Fitting an antibody Fv to an HMA domain-containing protein

The site posed a problem of mixed chemistry. Its strands and adjoining helix offered aliphatic side chains and backbone groups, but these lay among many carboxylates and an arginine. A binder had to cover the nonpolar surface without stranding polar groups or bringing like charges together. The target was an HMA domain-containing protein from Bacteroidota, possibly represented by just one domain. All structures and changes in binding described here were predicted, not measured.

Target sequence: MTPIIEIFQTNVDSESIAQTILTEINNLFPELVVNFDLEDCDRILRLVTPSYDFVPKVSAILVDSGYQCEVLPDDISY

Starting Fv: VH: EVQLVQSGAEVKKPGASVKVSCKASGYTFTEDSMYWVRQAPGQGLEWIGEIVPYNGYTNFNEKFKSRATLTVDTSTSTAYLELSSLRSEDTAVYYCARGFYFEYWGQGTLVTVSS VL: DIQMTQSPSSLSASVGDRVTITCKASQNVYNYLAWFQQKPGKAPKGLIYSATTLESGVPSRFSGSGSGTDFTLTISSLQPEDFATYYCQQSRNLPITFGQGTKVEIK

Predicted starting complex, target first:
Amino acid sequence: MTPIIEIFQTNVDSESIAQTILTEINNLFPELVVNFDLEDCDRILRLVTPSYDFVPKVSAILVDSGYQCEVLPDDISY
Amino acid sequence: EVQLVQSGAEVKKPGASVKVSCKASGYTFTEDSMYWVRQAPGQGLEWIGEIVPYNGYTNFNEKFKSRATLTVDTSTSTAYLELSSLRSEDTAVYYCARGFYFEYWGQGTLVTVSS
Amino acid sequence: DIQMTQSPSSLSASVGDRVTITCKASQNVYNYLAWFQQKPGKAPKGLIYSATTLESGVPSRFSGSGSGTDFTLTISSLQPEDFATYYCQQSRNLPITFGQGTKVEIK
């Protein structure tokens, strides 16, 4: 299987909130590899996933917790 | 300022193992991922794998998965690549890099494998 | 694995020339494409990420274009310090892969 990399823009701006979100994602989906880059102005979340099916599930975790989460290839990097 | 400082050059015999270190400073080590890339003399760049420091999760190029081990020591902000069962074709400069866009690179570590 | 194929493998050009290097991916990588410069004995240096975005501190004579499978790095007016090897990289799928490189020599 060829894992895919997806990058999300978020508004997560706290290391403690980021670690809480990462822990929740890893508990629910232990096969995913995720981390934040909070120094980036877009507060980027990087996801390595075996399937595109996980992309909306990961974004839903952030949105349901009250944070913004948008897949970046359509919107930004410019 | 972000800095990645790697351990010094190594000379190894076939069948041995090598462990390269990459000490990070100037950022929150548990954020981001650490990448390992190698370059054989006169050749291009080859991605070996990556590690996420906060939980130790890894992804590997399948070519290296059976022989490569990636670890971190968060107390010293240091990442390690260990490559076992070395062959002459493993002779290369080994780089650590970080940033989701590979913004920061270590200086490289030459590993020479010769009988 | 996604194969990244660069053209040409090498070129010679004069200071002031416009240089174009192409990179083709064996499948759609969207805009998950970066360009790196490497001088002899040095680590690679990022030039462009997300196909078109210049890294901080990179001269404006460098530009990237393309999306999907076909990408171009352009140096609008070649300078002596641009003598180097250039690599494209896709980061859409694991393993992350690089093109074979394009060596730019100054006449």

Heavy and light chain residues carry the prefixes H: and L:, and target residues carry none. Numbering is sequential along each chain and follows no antibody convention. Each round made one substitution in the current lead, which at first was the starting Fv.

Round 1. L:L94S, in CDR-L3, came out far behind in the prediction. The leucine had rested against P3, I5 and V48 while its backbone hydrogen bonded to that of P3. The serine variant could not be docked reliably, so its contacts were unknown. A small, polar side chain was probably poor cover for this hydrophobic patch, and leucine stayed.

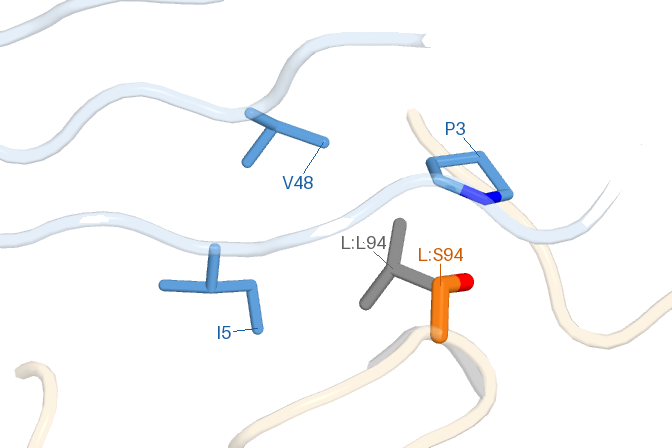
L:L94S overlaid on the earlier pose near P3, I5 and V48, with the old side chain gray, the new one orange and target residues blue. Only one of the repeated predictions is pictured each time, with dashes for its possible hydrogen bonds; the discussion ignores those that don't recur across predictions.

Round 2. H:N59D, in CDR-H2, was far inferior by the score and was dropped. The asparagine had only grazed V33 and V48, yet the variant had no dependable binding pose. Since aspartate has almost the same shape, the likely cost was that of placing a charge beside nonpolar side chains.

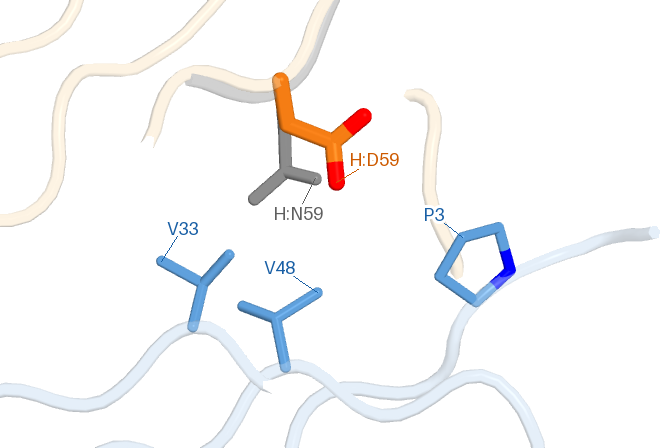
H:N59D overlaid on the earlier pose near P3, V33 and V48.

Round 3. H:F100W, in CDR-H3, raised predicted affinity and gave a new lead. The phenylalanine had lain against N35, F36, D37, I44 and R46. Tryptophan kept D37 and I44, exchanged the others for I7, D40 and L72, and made hydrogen bonds to D40 and, through its backbone, to D37. Nearby, H:E31 gained a backbone hydrogen bond with F36, although H:Y101 left I44. Indole combines a broad nonpolar face with an NH donor, which plausibly suited a spot bordered by both aliphatic and acidic residues.

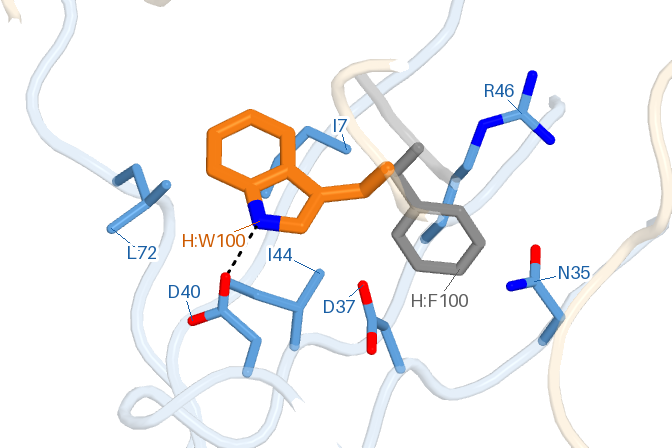
H:F100W with I7, N35, D37, D40, I44, R46 and L72.

Round 4. H:Y57K, in CDR-H2, underperformed in silico. The tyrosine had packed against N26 and V33. Lysine still reached V33 and hydrogen bonded to N26 and the backbone of P30 and L32, but the backbone bonds from H:D32 to F36 and from H:W100 to D37 were lost. Bonds made by a flexible, well-hydrated side chain apparently did not repay the loss of the ring and of those central contacts. Tyrosine was retained.

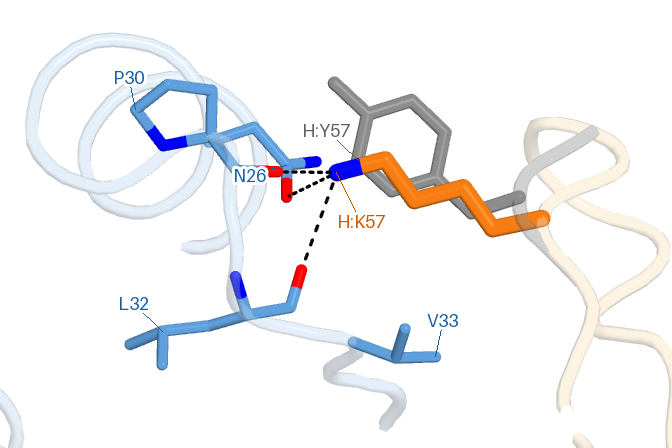
H:Y57K with N26, P30, L32 and V33.

Round 5. With H:G99D, in CDR-H3, predicted affinity fell sharply, and the lead was unchanged. Glycine had made only glancing contact with D37, whereas aspartate set a negative charge close to it. H:E31 and H:D32 both lost their backbone bonds with F36, though H:Y35 gained a hydrogen bond to R46. Repulsion, perhaps with crowding, seemed to have disturbed the fit along this strand.

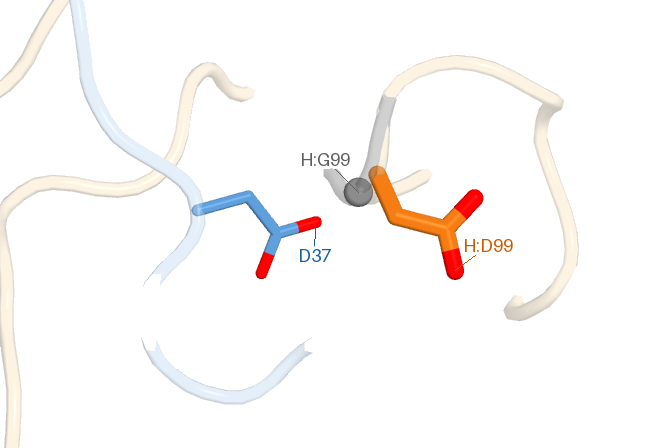
H:G99D with D37.

Round 6. H:N59D, now made in the lead carrying H:W100, again came out far behind in the prediction and was discarded. Here the asparagine had packed against V33, and the aspartate variant once more lacked a credible pose. The tryptophan had evidently not made a charge at this position any easier to accommodate.

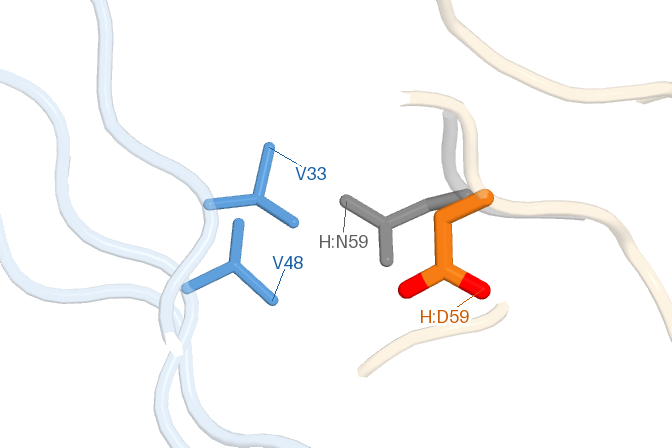
H:N59D overlaid on the pose of the preceding lead near V33 and V48.

Round 7. H:Y54F, in CDR-H2, was superior by the score and was carried forward. In the current lead, the tyrosine had packed against the helix at Q19 and L22 and hydrogen bonded to T23 and the Q19 backbone. Phenylalanine kept the packing and gave up the bonds. The ring therefore appeared to be the useful part, and the hydroxyl may have cost more to strip of water than its bonds returned.

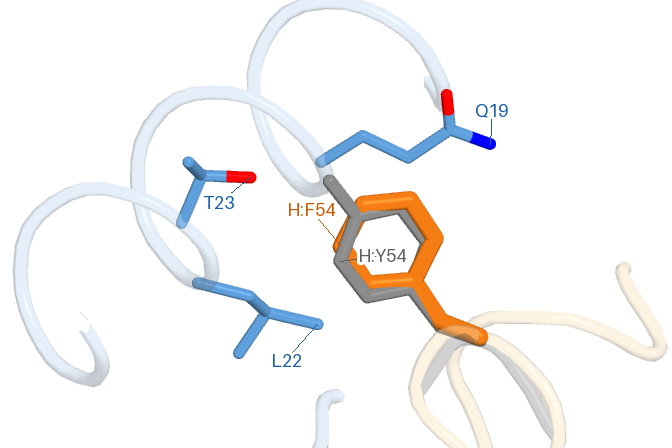
H:Y54F with Q19, L22 and T23.

Round 8. L:L94Y greatly reduced predicted binding and was not kept. No convincing complex emerged to compare with the leucine's fit against P3, I5 and V48. Taken with the serine result, this suggested a patch that suited neither a small polar group nor a long, rigid phenol.

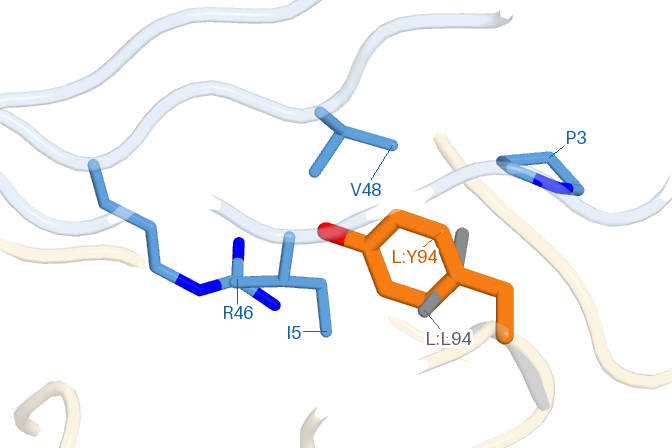
L:L94Y overlaid on the earlier pose near P3, I5, R46 and V48.

Round 9. H:N59R underperformed badly in silico, so asparagine remained against V33. The arginine variant could not be placed on the target with any certainty. Reversing the charge tried earlier had not helped, which suggested that this nonpolar neighborhood disfavored either sign, although arginine's bulk could also have contributed.

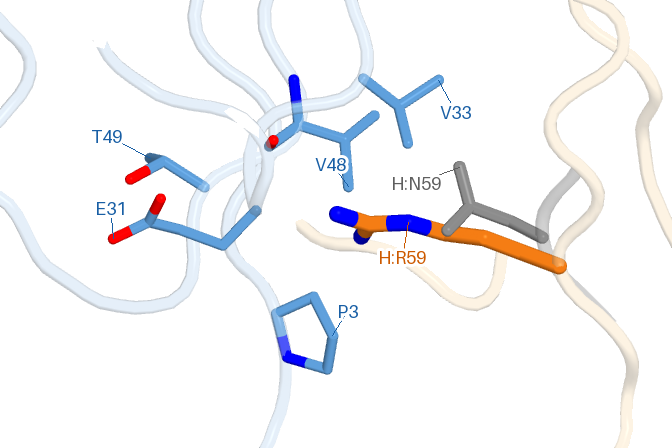
H:N59R overlaid on the earlier pose near the target's P3, E31, V33, V48 and T49.

Round 10. L:L94I left predicted binding essentially unchanged, and the lead kept its leucine. Isoleucine preserved the backbone bond with P3 and the packing on P3 and I5. It lost V48, which H:N59 picked up, while L:N31 and L:Y32 gained P73 and H:W100 left L72. Of the replacements tried here, only this isomer was tolerated, pointing to a need for a medium-sized aliphatic side chain.

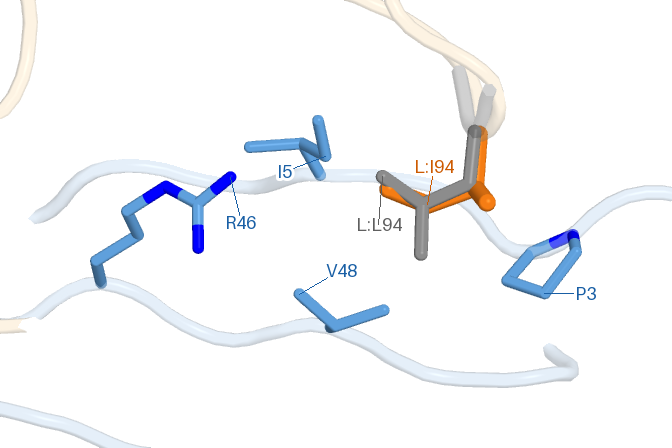
L:L94I with P3, I5, R46 and V48.

Round 11. H:N59K was far inferior by the score and was set aside. Like aspartate and arginine, lysine replaced the asparagine on V33 and yielded no trustworthy pose. Charge was the property these side chains shared and thus the simplest explanation, though there were no reliable contacts to confirm it.

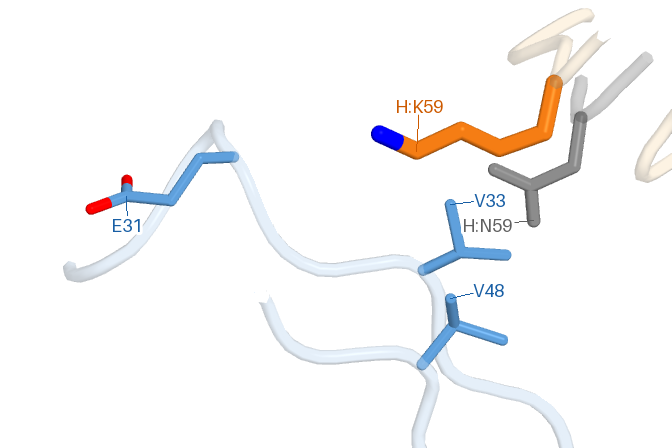
H:N59K overlaid on the earlier pose near the target's E31, V33 and V48.

Round 12. After H:W100Y, predicted affinity dropped steeply, and tryptophan stayed. Tyrosine kept I7 and the backbone bond to D37 and touched R46, but it lost the packing on D37, D40, I44 and L72 and the hydrogen bond to D40. With both phenylalanine and tyrosine behind tryptophan, aromatic character alone was insufficient. The size of the indole and the placement of its donor probably mattered.

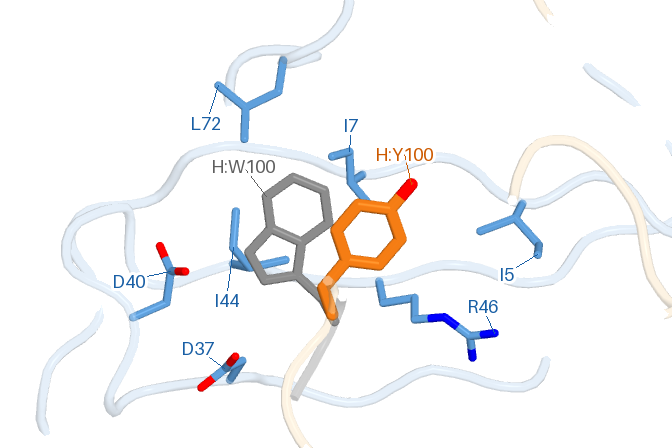
H:W100Y with I5, I7, D37, D40, I44, R46 and L72.

Round 13. H:G26N, in CDR-H1, came out well behind in the prediction, by a wide margin, and glycine was kept. Both residues merely brushed E39, so the local contacts did not explain the result. Farther away, H:W100 moved toward I5 and R46, losing its packing on D37 and D40 and its bond to D40. Glycine may have allowed a loop conformation on which that arrangement depended.

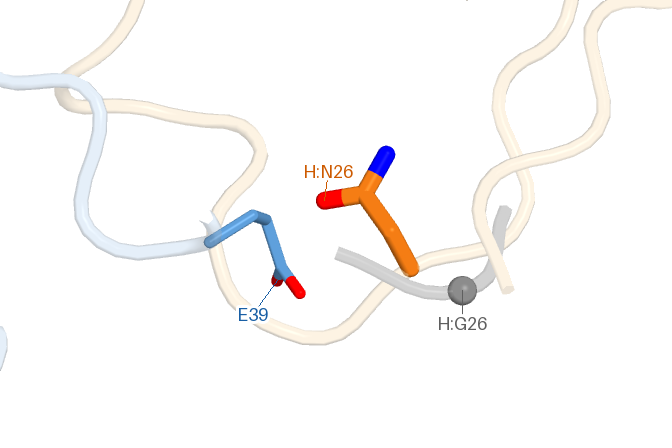
H:G26N with E39.

Round 14. L:Y30G, in CDR-L1, outperformed the current lead in silico and replaced it. The tyrosine had only skimmed Y52 and D74, and glycine scarcely reached I76. Elsewhere, L:Y32 gained packing on I5 and L:S67 a hydrogen bond to D75, while L:R92 lost its packing on Y52. Removing a bulky, little-used ring may have let the light chain settle more favorably, with the benefit arising through other residues.

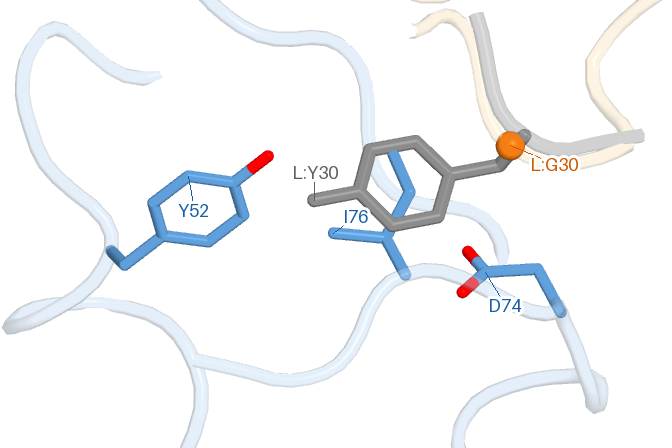
L:Y30G with Y52, D74 and I76.

Round 15. H:E31I, in CDR-H1, improved predicted binding and was adopted. The glutamate had packed against E15, Q19 and L22 and hydrogen bonded to Q19, but its charge lay close to that of E15. Isoleucine kept the backbone bond with F36 and nestled among A18, Q19, L22, F36 and L38. Relief of repulsion and better filling of this largely hydrophobic pocket probably outweighed the losses, which included the Q19 bond and a salt bridge between L:R92 and D74.

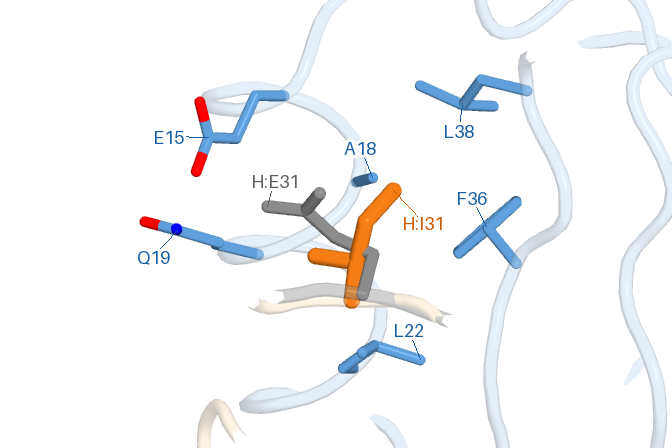
H:E31I with E15, A18, Q19, L22, F36 and L38.

Round 16. L:I96M, in CDR-L3, finished about level in the prediction, and isoleucine was retained. Both side chains packed against I5, and L:N31 gained a hydrogen bond to the P73 backbone in the variant. Either nonpolar residue seemed adequate for this contact.

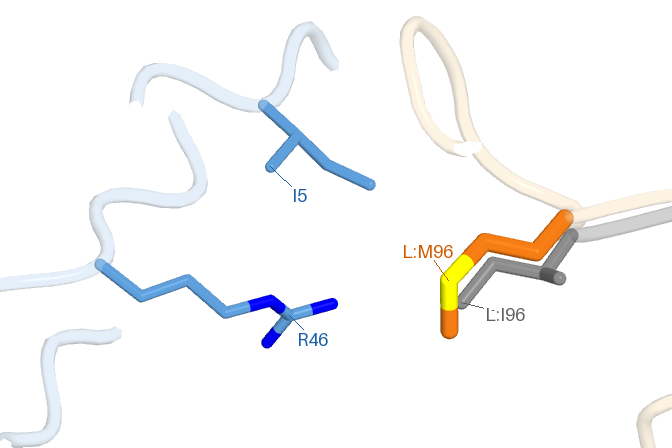
L:I96M with I5 and R46.

The best design was the lead from round 15, which combined H:E31I, H:Y54F, H:F100W and L:Y30G. It was far superior to the starting Fv by the score, and its interface was modelled with confidence.

Final Fv: VH: EVQLVQSGAEVKKPGASVKVSCKASGYTFTIDSMYWVRQAPGQGLEWIGEIVPFNGYTNFNEKFKSRATLTVDTSTSTAYLELSSLRSEDTAVYYCARGWYFEYWGQGTLVTVSS VL: DIQMTQSPSSLSASVGDRVTITCKASQNVGNYLAWFQQKPGKAPKGLIYSATTLESGVPSRFSGSGSGTDFTLTISSLQPEDFATYYCQQSRNLPITFGQGTKVEIK

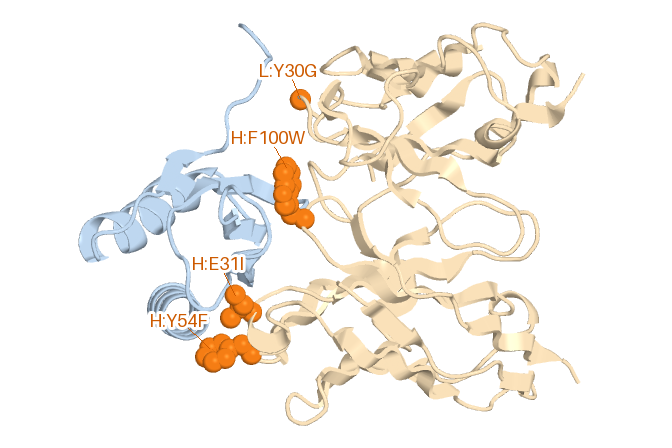
The whole final complex, with the target pale blue, the binder pale orange and the side chains that differ from the start shown as orange spheres.

The predictions favored nonpolar side chains matched in size to each part of the site. These were tryptophan at H:100, spanning I7, I44 and L72 while bonding to D40, isoleucine at H:31 between the helix and F36, and leucine or isoleucine at L:94 over P3 and I5. Phenylalanine was preferred to tyrosine at H:54, tyrosine to lysine at H:57, and isoleucine and methionine served about equally at L:96. Backbone bonds from H:I31 to F36, L:R92 to I5 and L:L94 to P3 framed this packing. Salt bridges joined H:E50 to R46, H:R98 to D37 and L:R92 to E6, although their contributions were never tested.

The predictions disfavored acidic side chains at H:31 and H:99, near the target's E15 and D37, and every charged replacement for the neutral asparagine at H:59. They also weighed against serine or tyrosine at L:94 and a smaller ring at H:100. Glycine was preferred to the alternatives tried at H:26, H:99 and L:30, so a position that made little contact was not necessarily a place to add a side chain.